Target, Klausavirus protease (possibly one domain of it): MGKITDFFRKIWQGNSMGHVPGQVSSQDAEDAMAAAARLVQPSELTRRMDYEAAVRSFIPAWEGRDAPSEAYGPQSPALIQEFMRWATDNDEWTWPAFNAADLADHPDALAPYFFRLPATASVRYGDIVVQGRDELHPFGNVGIAARAFVVNGYVDLFTQTYTNGCQIVTEPANITAVFRKSHAA

Starting minibinder: MKKTEEQKEEILDFLFDLVIELLKESGLFDLLLEQVKKNDFDEVVKSNILEAVEPVTGAFFILMGVPPEDFQEMNQEIVERVFKKLKEEAKKQ

Folding the sequences together gives this model.
Amino acid sequence: MGKITDFFRKIWQGNSMGHVPGQVSSQDAEDAMAAAARLVQPSELTRRMDYEAAVRSFIPAWEGRDAPSEAYGPQSPALIQEFMRWATDNDEWTWPAFNAADLADHPDALAPYFFRLPATASVRYGDIVVQGRDELHPFGNVGIAARAFVVNGYVDLFTQTYTNGCQIVTEPANITAVFRKSHAA
Amino acid sequence: MKKTEEQKEEILDFLFDLVIELLKESGLFDLLLEQVKKNDFDEVVKSNILEAVEPVTGAFFILMGVPPEDFQEMNQEIVERVFKKLKEEAKKQ
């Protein structure tokens, strides 16, 4: 812990790589060093691995099927409703009364199970990804990330459309929010 | 301030060596190595690498003045290099 903080402090003070711009404040540097001082513990990574294994079992269980909804049919919110019920062991969890795109504006909608991250977050396997409204998705879209990162502007999502059932798609990213599984729950 | 491709490469080279050292010191390298030896799904392994390294890489990018819009691309490159290293180590068994 102190070894990491000391290392970054030496880089900051020495500017040994010559890249630090004048707009990086001392407070930003201290905040960055404090965040880096806490490495992920093996137990935390193991819990992450357990979640990922669960996602890997969920996807083939639903691939090719229609996730149901009385309110709006088998579209992407219905898949997330089934996923949330399964992931939280709560058969009563219900997608809120809004469109897929609207999830981005509701940071508490998946609490306490998932927390909202900004649209710029590095996508991780099993994240719930929100896409904004566009010609491909007039009401936005929501899906489960089936690949780490946005690659060449494209994201892999396990999602559902009215006509195609649940499947992994590769689409232009158009990401407006990322929701990540909390390991405290 | 945008970084040139040469500057990004210097940052990535240094950061890779640092990250490998930290992963080994913390025991996370061995945990990830076992995942690779089991032939786990590549995208899951890469997500776990990212989970392990992102606090350190993020701090380094901030200190080096990397603009936030480059973080994901540079993180992806670090993760790919770590994944390659893990695969190489797994073959030594």

Every structure here, and every judgment that binding rose, fell or held, was computed rather than measured.

## Design 1: Glu10Gln

Glu10, in the binder's first helix, only grazed the target's Met17 and His19. Glu10Gln yielded a binder predicted to be equivalent to the starting design, which remained the running best. The glutamine still brushed Met17, and the charge probably mattered little at so peripheral a position.

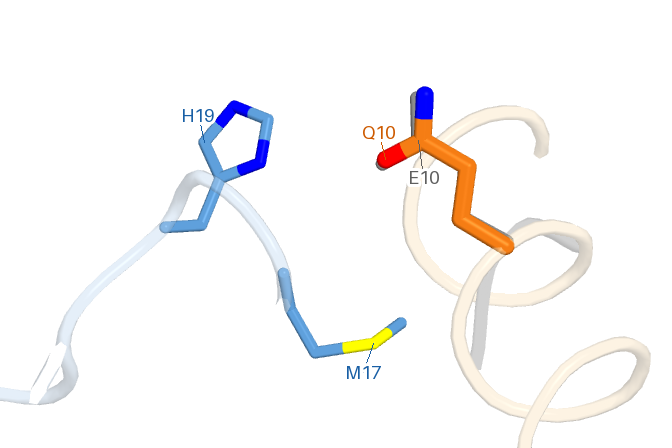
Glu10Gln beside the target's Met17 and His19, with the old side chain gray, the new one orange and target residues blue. Dashes in these pictures mark polar contacts in a single prediction; the text goes by what most predictions agree on, which may be fewer bonds.

## Design 2: Lys3Gln, Glu25Arg, Phe41Met

The binder's Lys3 brushed the target's His19, its Glu25 formed a salt bridge with the target's Lys3, and its loop residue Phe41 lay against the target's Arg56 and Tyr125. The three mutations brought no appreciable predicted change and were not kept. Gln3 and Arg25 made no lasting target contact, and Met41 retained only Tyr125. New hydrophobic contacts along the first helix may have offset the losses.

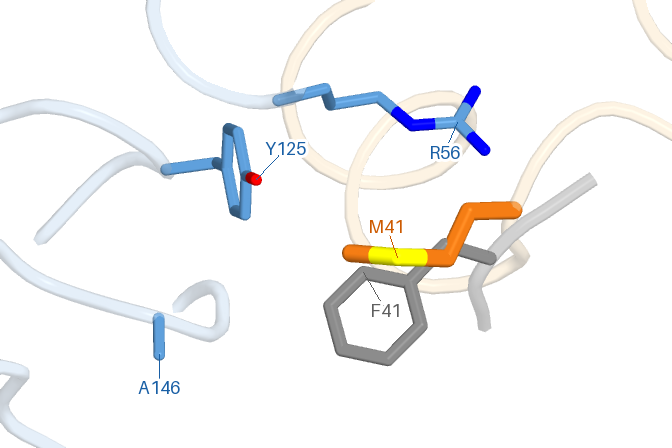
Phe41Met with the target's Arg56, Tyr125 and Ala146.

## Design 3: Phe14Trp, Glu43Trp, Glu54Trp

The binder's Phe14 rested on the target's Phe7, Ile11 and Met17. In the third helix, Glu43 touched the target's Arg147 and hydrogen-bonded to its Ala148 backbone, while Glu54 paired with its Arg124. With tryptophan at all three positions, predicted binding was far worse. The complex could not be modelled reliably. Added bulk and the loss of acids beside arginines were plausible causes, but no single mutation could be blamed.

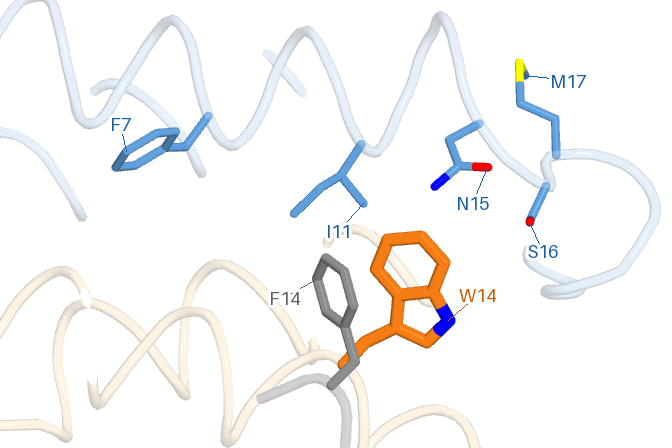
Phe14Trp with the target's Phe7, Ile11 and Met17.

## Design 4: Ala52Glu

Ala52, in the binder's third helix, lightly touched the target's Leu39 and Val40. For predicted binding, Ala52Glu was very harmful. No dependable bound structure emerged. A longer, charged side chain probably could not fit beside these hydrophobic residues without burying its charge.

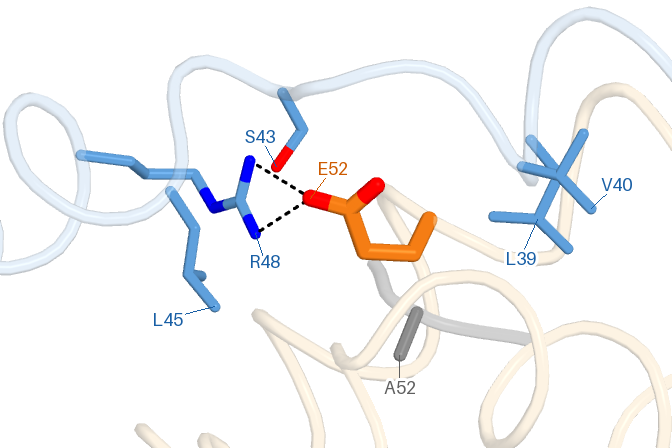
Ala52Glu near the target's Leu39, Val40 and Leu45.

## Design 5: Glu51Tyr, Gly58Asn, Gln72Asn

The binder's Glu51 lay against the target's Leu45 and formed a salt bridge with its Arg124. Gly58, in the same helix, had no consistent target contact, and Gln72, in the fourth, hydrogen-bonded to the target's Val150 backbone. Together the mutations strengthened the predicted association, giving a new running best. Tyr51 gave up the salt bridge but spread across the target's Val40, Leu45, Arg48 and Arg124. Asn72 preserved the hydrogen bond, and Asn58 stayed clear of the target. This design alone could not show which mutation helped.

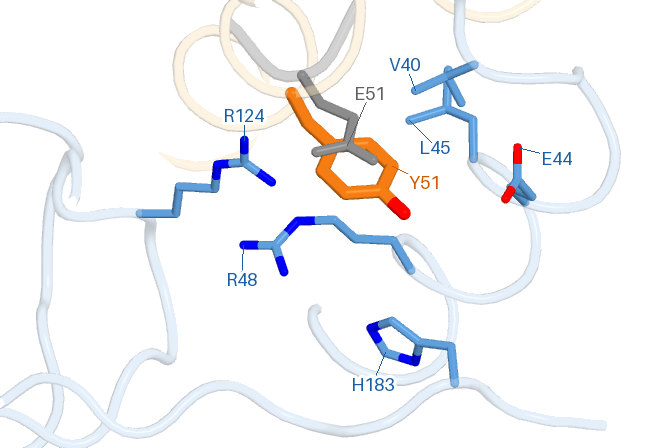
Glu51Tyr among the target's Val40, Leu45, Arg48 and Arg124.

## Design 6: Phe14Glu, Tyr51Phe

The binder's Phe14 now sat against the target's Phe8, Arg9 and Trp12, and its Tyr51 covered the patch around the target's Arg124. Mutating both yielded a binder predicted to match the running best, which stayed unchanged. Phe51 held the tyrosine's contacts and added the target's Glu44, while Glu14 hydrogen-bonded to the target's Thr5. Unless the effects cancelled, neither the hydroxyl at 51 nor the ring at 14 seemed essential.

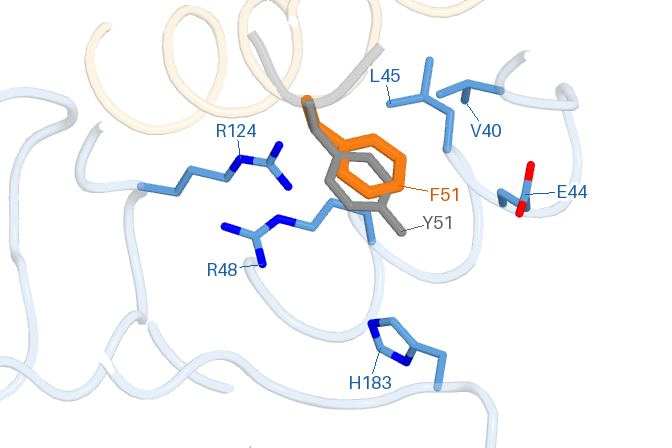
Tyr51Phe with the target's Val40, Glu44, Leu45, Arg48 and Arg124.

## Design 7: Glu10Gln, Ser26Asn, Ser47Ala

In the binder's first helix, Glu10 touched the target's Trp12 and Met17, and Ser26 skimmed its Leu39 and Pro42. Ser47, in the third helix, hydrogen-bonded to the target's Tyr125 backbone. The three mutations marked a large predicted regression from the running best. Gln10 kept Trp12 and Asn26 pressed against Leu39, but Ala47 lost the hydrogen bond, and the binder's Phe41 also left Tyr125. Since Glu10Gln had been neutral earlier, the missing serine hydroxyl was a likely cause, though Asn26 could have contributed.

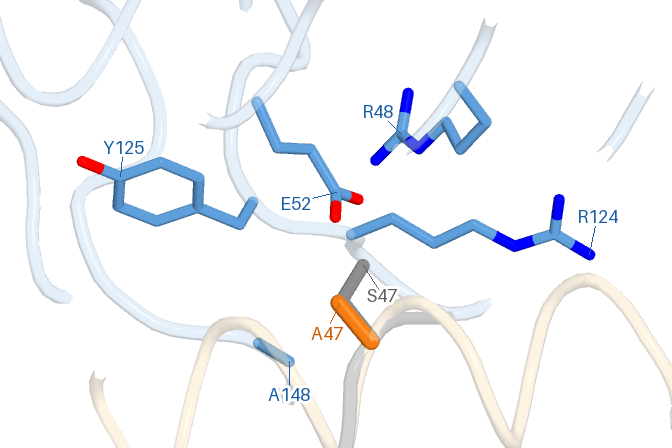
Ser47Ala with the target's Glu52, Arg124, Tyr125 and Ala148.

## Design 8: Gln76Lys

Gln76, in the binder's fourth helix, leaned on the target's Phe149. Under Gln76Lys, predicted binding was worse. The lysine kept Phe149 and reached the target's Val151, but the binder's Asn75 lost Phe149 and its Phe41 lost Tyr125. The local contacts did not clearly explain the decline.

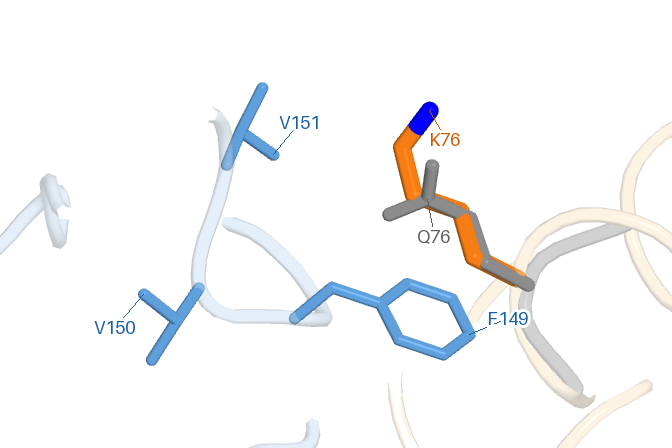
Gln76Lys beside the target's Phe149, Val150 and Val151.

## Design 9: Leu28Phe

Leu28, in the binder's second helix, nestled against the target's Pro42 and Leu45. Leu28Phe was harmful to predicted binding. The ring kept both partners and added the target's Val40 and Gln41, while contacts along the first helix rearranged. Its bulk may have disturbed a fit that already suited leucine.

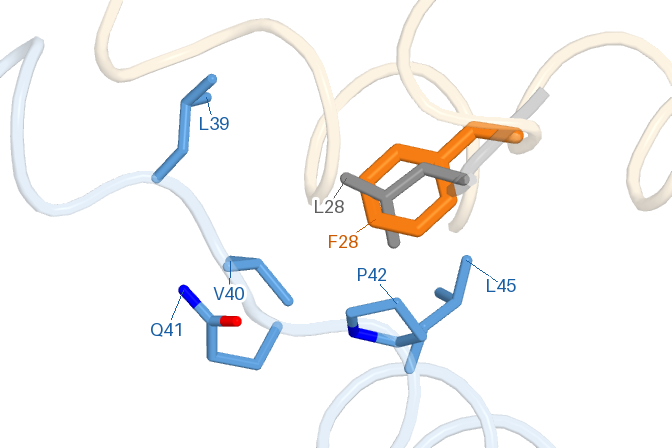
Leu28Phe with the target's Val40, Gln41, Pro42 and Leu45.

## Design 10: Asp40Asn, Leu50Ile

The binder's loop residue Asp40 formed a salt bridge with the target's Arg56, and its third-helix Leu50 met the target's Phe149. The two mutations left the predicted association essentially unaltered and were not retained. Asn40 only brushed Arg56, while Ile50 maintained the hydrophobic contact. The aspartate's bridge seemed dispensable, unless the isoleucine compensated for it.

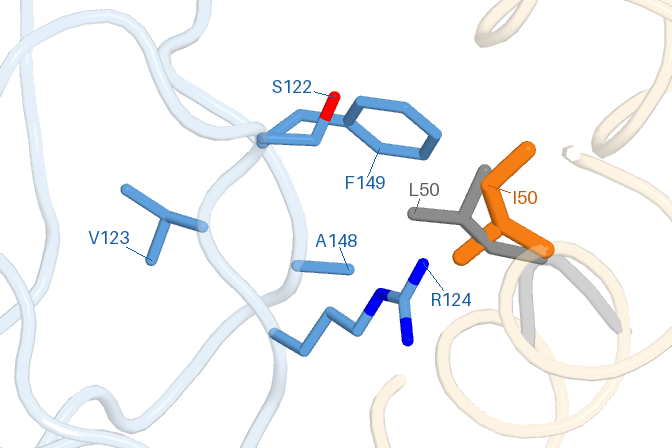
Leu50Ile near the target's Arg124 and Phe149.

## Design 11: Phe60Arg

Phe60, in the binder's third helix, lay against the target's Phe8 and Trp12. Phe60Arg yielded a binder predicted to be looser. The arginine retained only Phe8, and the binder's Ile11 and Phe14 also lost Trp12. A flexible, charged side chain was probably a poor substitute for a ring on this hydrophobic surface.

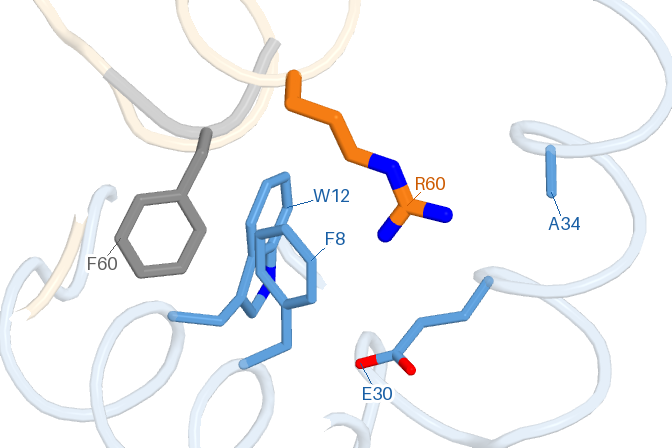
Phe60Arg with the target's Phe8 and Trp12.

## Design 12: Tyr51Glu

The binder's Tyr51 contacted the target's Val40, Leu45, Arg48 and Arg124. Tyr51Glu, restoring the original residue, was a predicted improvement and became the running best. Glutamate kept those partners and recovered the Arg124 salt bridge, suggesting that an acid suited this arginine-flanked site better than a ring. The gain in design 5 therefore appeared to come from Gly58Asn, Gln72Asn or both, although their contacts did not reveal why.

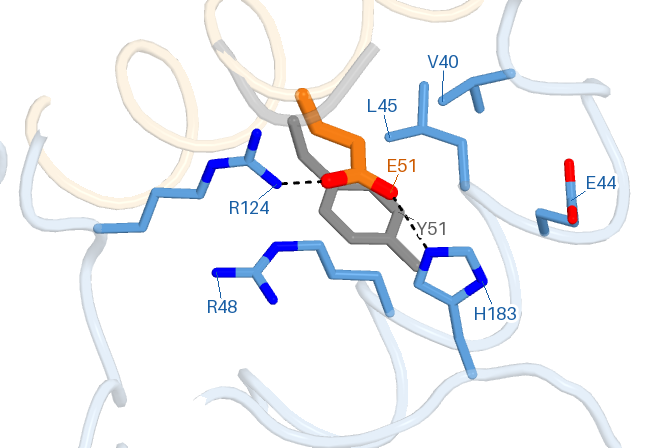
Tyr51Glu among the target's Val40, Leu45, Arg48, Arg124 and His183.

## Design 13: Leu50Met, Asn72Phe, Val79Thr

The binder's Leu50 and fourth-helix Val79 both touched the target's Phe149, with Leu50 also meeting its Arg124. The binder's Asn72 hydrogen-bonded to the target's Val150 backbone. Under the three mutations, predicted binding was much worse. The model gave no trustworthy placement of the binder. Phenylalanine could not supply that side-chain hydrogen bond, and threonine brought polarity to a hydrophobic contact, but the effects could not be separated.

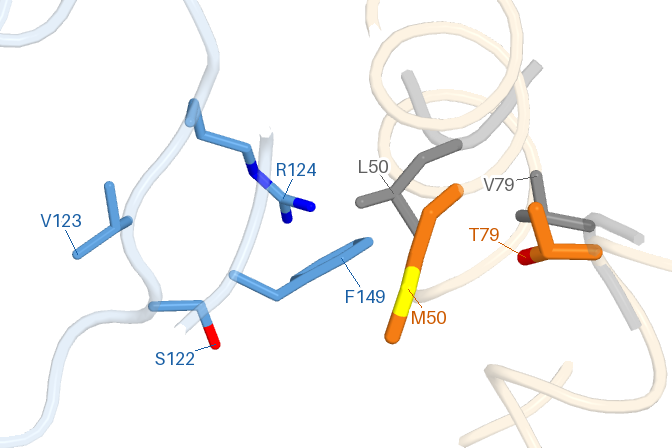
Leu50Met and Val79Thr with the target's Arg124 and Phe149.

## Design 14: Leu31Val, Met64Val, Asn72Trp

The binder's second-helix Leu31 touched the target's Pro42, Leu45 and Met49, its third-helix Met64 touched the target's Met17, and its Asn72 bonded to the target's Val150 backbone. For predicted binding, this combination was severely harmful. Val31 lost Pro42, Val64 lost Met17, and Trp72 lay against the target's Ser122 and Val150 without the hydrogen bond. Shortened hydrophobic side chains, the missing bond or both may have been responsible.

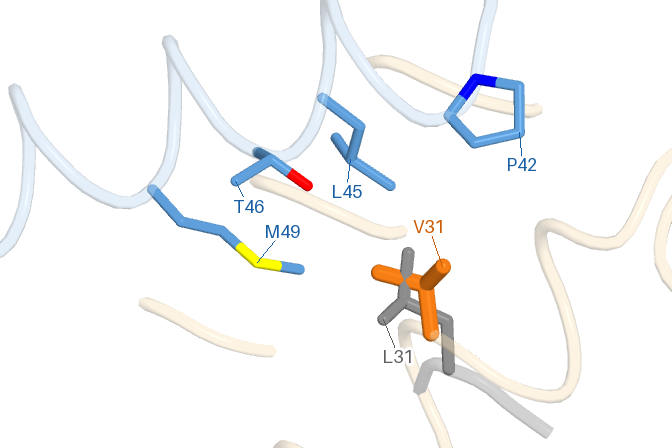
Leu31Val with the target's Pro42, Leu45 and Met49.

## Design 15: Val79Trp

The binder's Val79 rested against the target's Phe149. Relative to the running best, Val79Trp weakened the predicted association. Tryptophan found no new partner, while the binder's Leu31 lost the target's Met49 and its Phe60 lost the target's Met17. The large ring may have nudged the binder out of position.

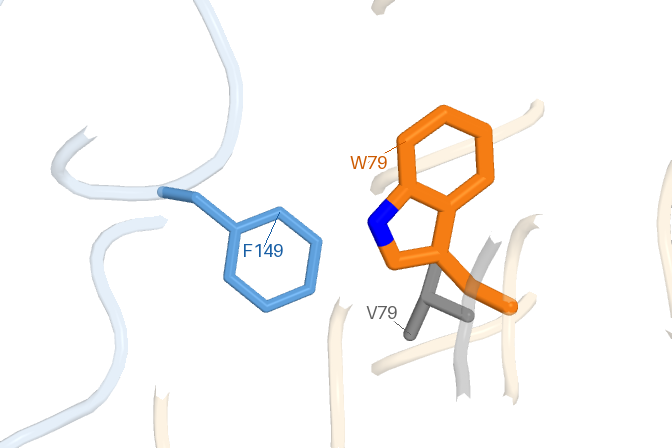
Val79Trp beside the target's Phe149.

## Design 16: Asp40Glu, Gln76Lys

The binder's Asp40 by now only grazed the target's Arg56, and its Gln76 still leaned on the target's Phe149. The two mutations yielded a binder predicted to be tighter, and both were kept. Glu40 formed a salt bridge with Arg56, Lys76 added the target's Val151, and the binder's Glu25 regained its bridge to the target's Lys3. Because Gln76Lys alone had hurt, the longer acid was the likelier source of the gain. That earlier test had Tyr51 in the binder, however, so the credit remained uncertain.

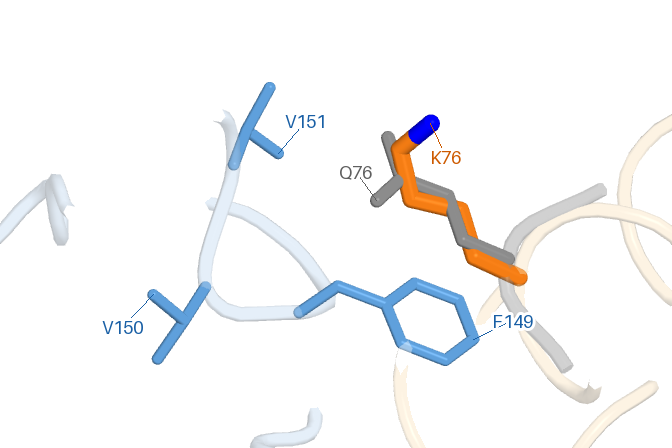
Gln76Lys with the target's Phe149, Val150 and Val151.

## What the predictions favored

Design 16 was the best overall, with a confidently modelled interface and predicted binding far better than at the start. It carried Asp40Glu, Gly58Asn, Gln72Asn and Gln76Lys.

Final sequence: MKKTEEQKEEILDFLFDLVIELLKESGLFDLLLEQVKKNEFDEVVKSNILEAVEPVTNAFFILMGVPPEDFNEMNKEIVERVFKKLKEEAKKQ

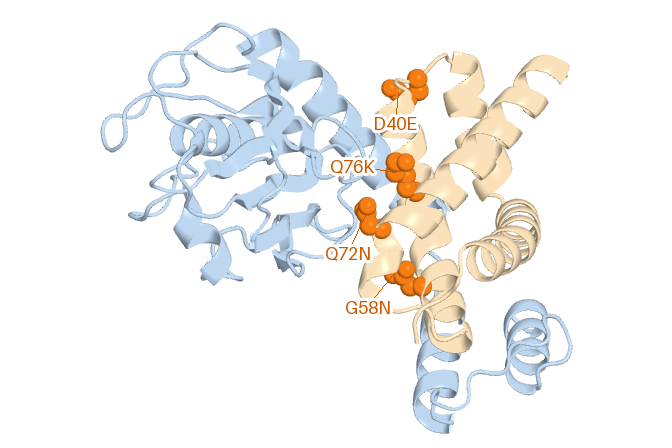
The final complex, with the target pale blue, the binder pale orange and side chains that differ from the start as orange spheres.

The predictions favored closely fitting hydrophobic side chains on three target patches. The binder's Phe60, with Val56, Ala59 and Leu63, covered the surface around the target's Phe8. Its Leu28 and Leu31 met the target's Pro42 and Leu45, and its Leu50 and Val79 met the target's Phe149. Larger rings at binder positions 28 and 79, arginine at 60 and glutamate in place of Ala52 each lowered predicted binding.

The target's arginines were best matched with acids: the binder's Glu51 and Glu54 at Arg124 and, less certainly, Glu40 at Arg56. Only Glu51 was supported by an isolated mutation. The predictions also favored keeping the binder's Ser47 and Asn72, small polar residues that hydrogen-bonded to the target's backbone at Tyr125 and Val150. Every design that removed either bond fared far worse, though always alongside other mutations.

The binder's first helix shifted contacts readily and tolerated several mutations. Elsewhere, extra contact from a bigger side chain was no reliable gain, and the predictions favored matching the target's shape, charge and backbone hydrogen bonds over adding aromatic bulk.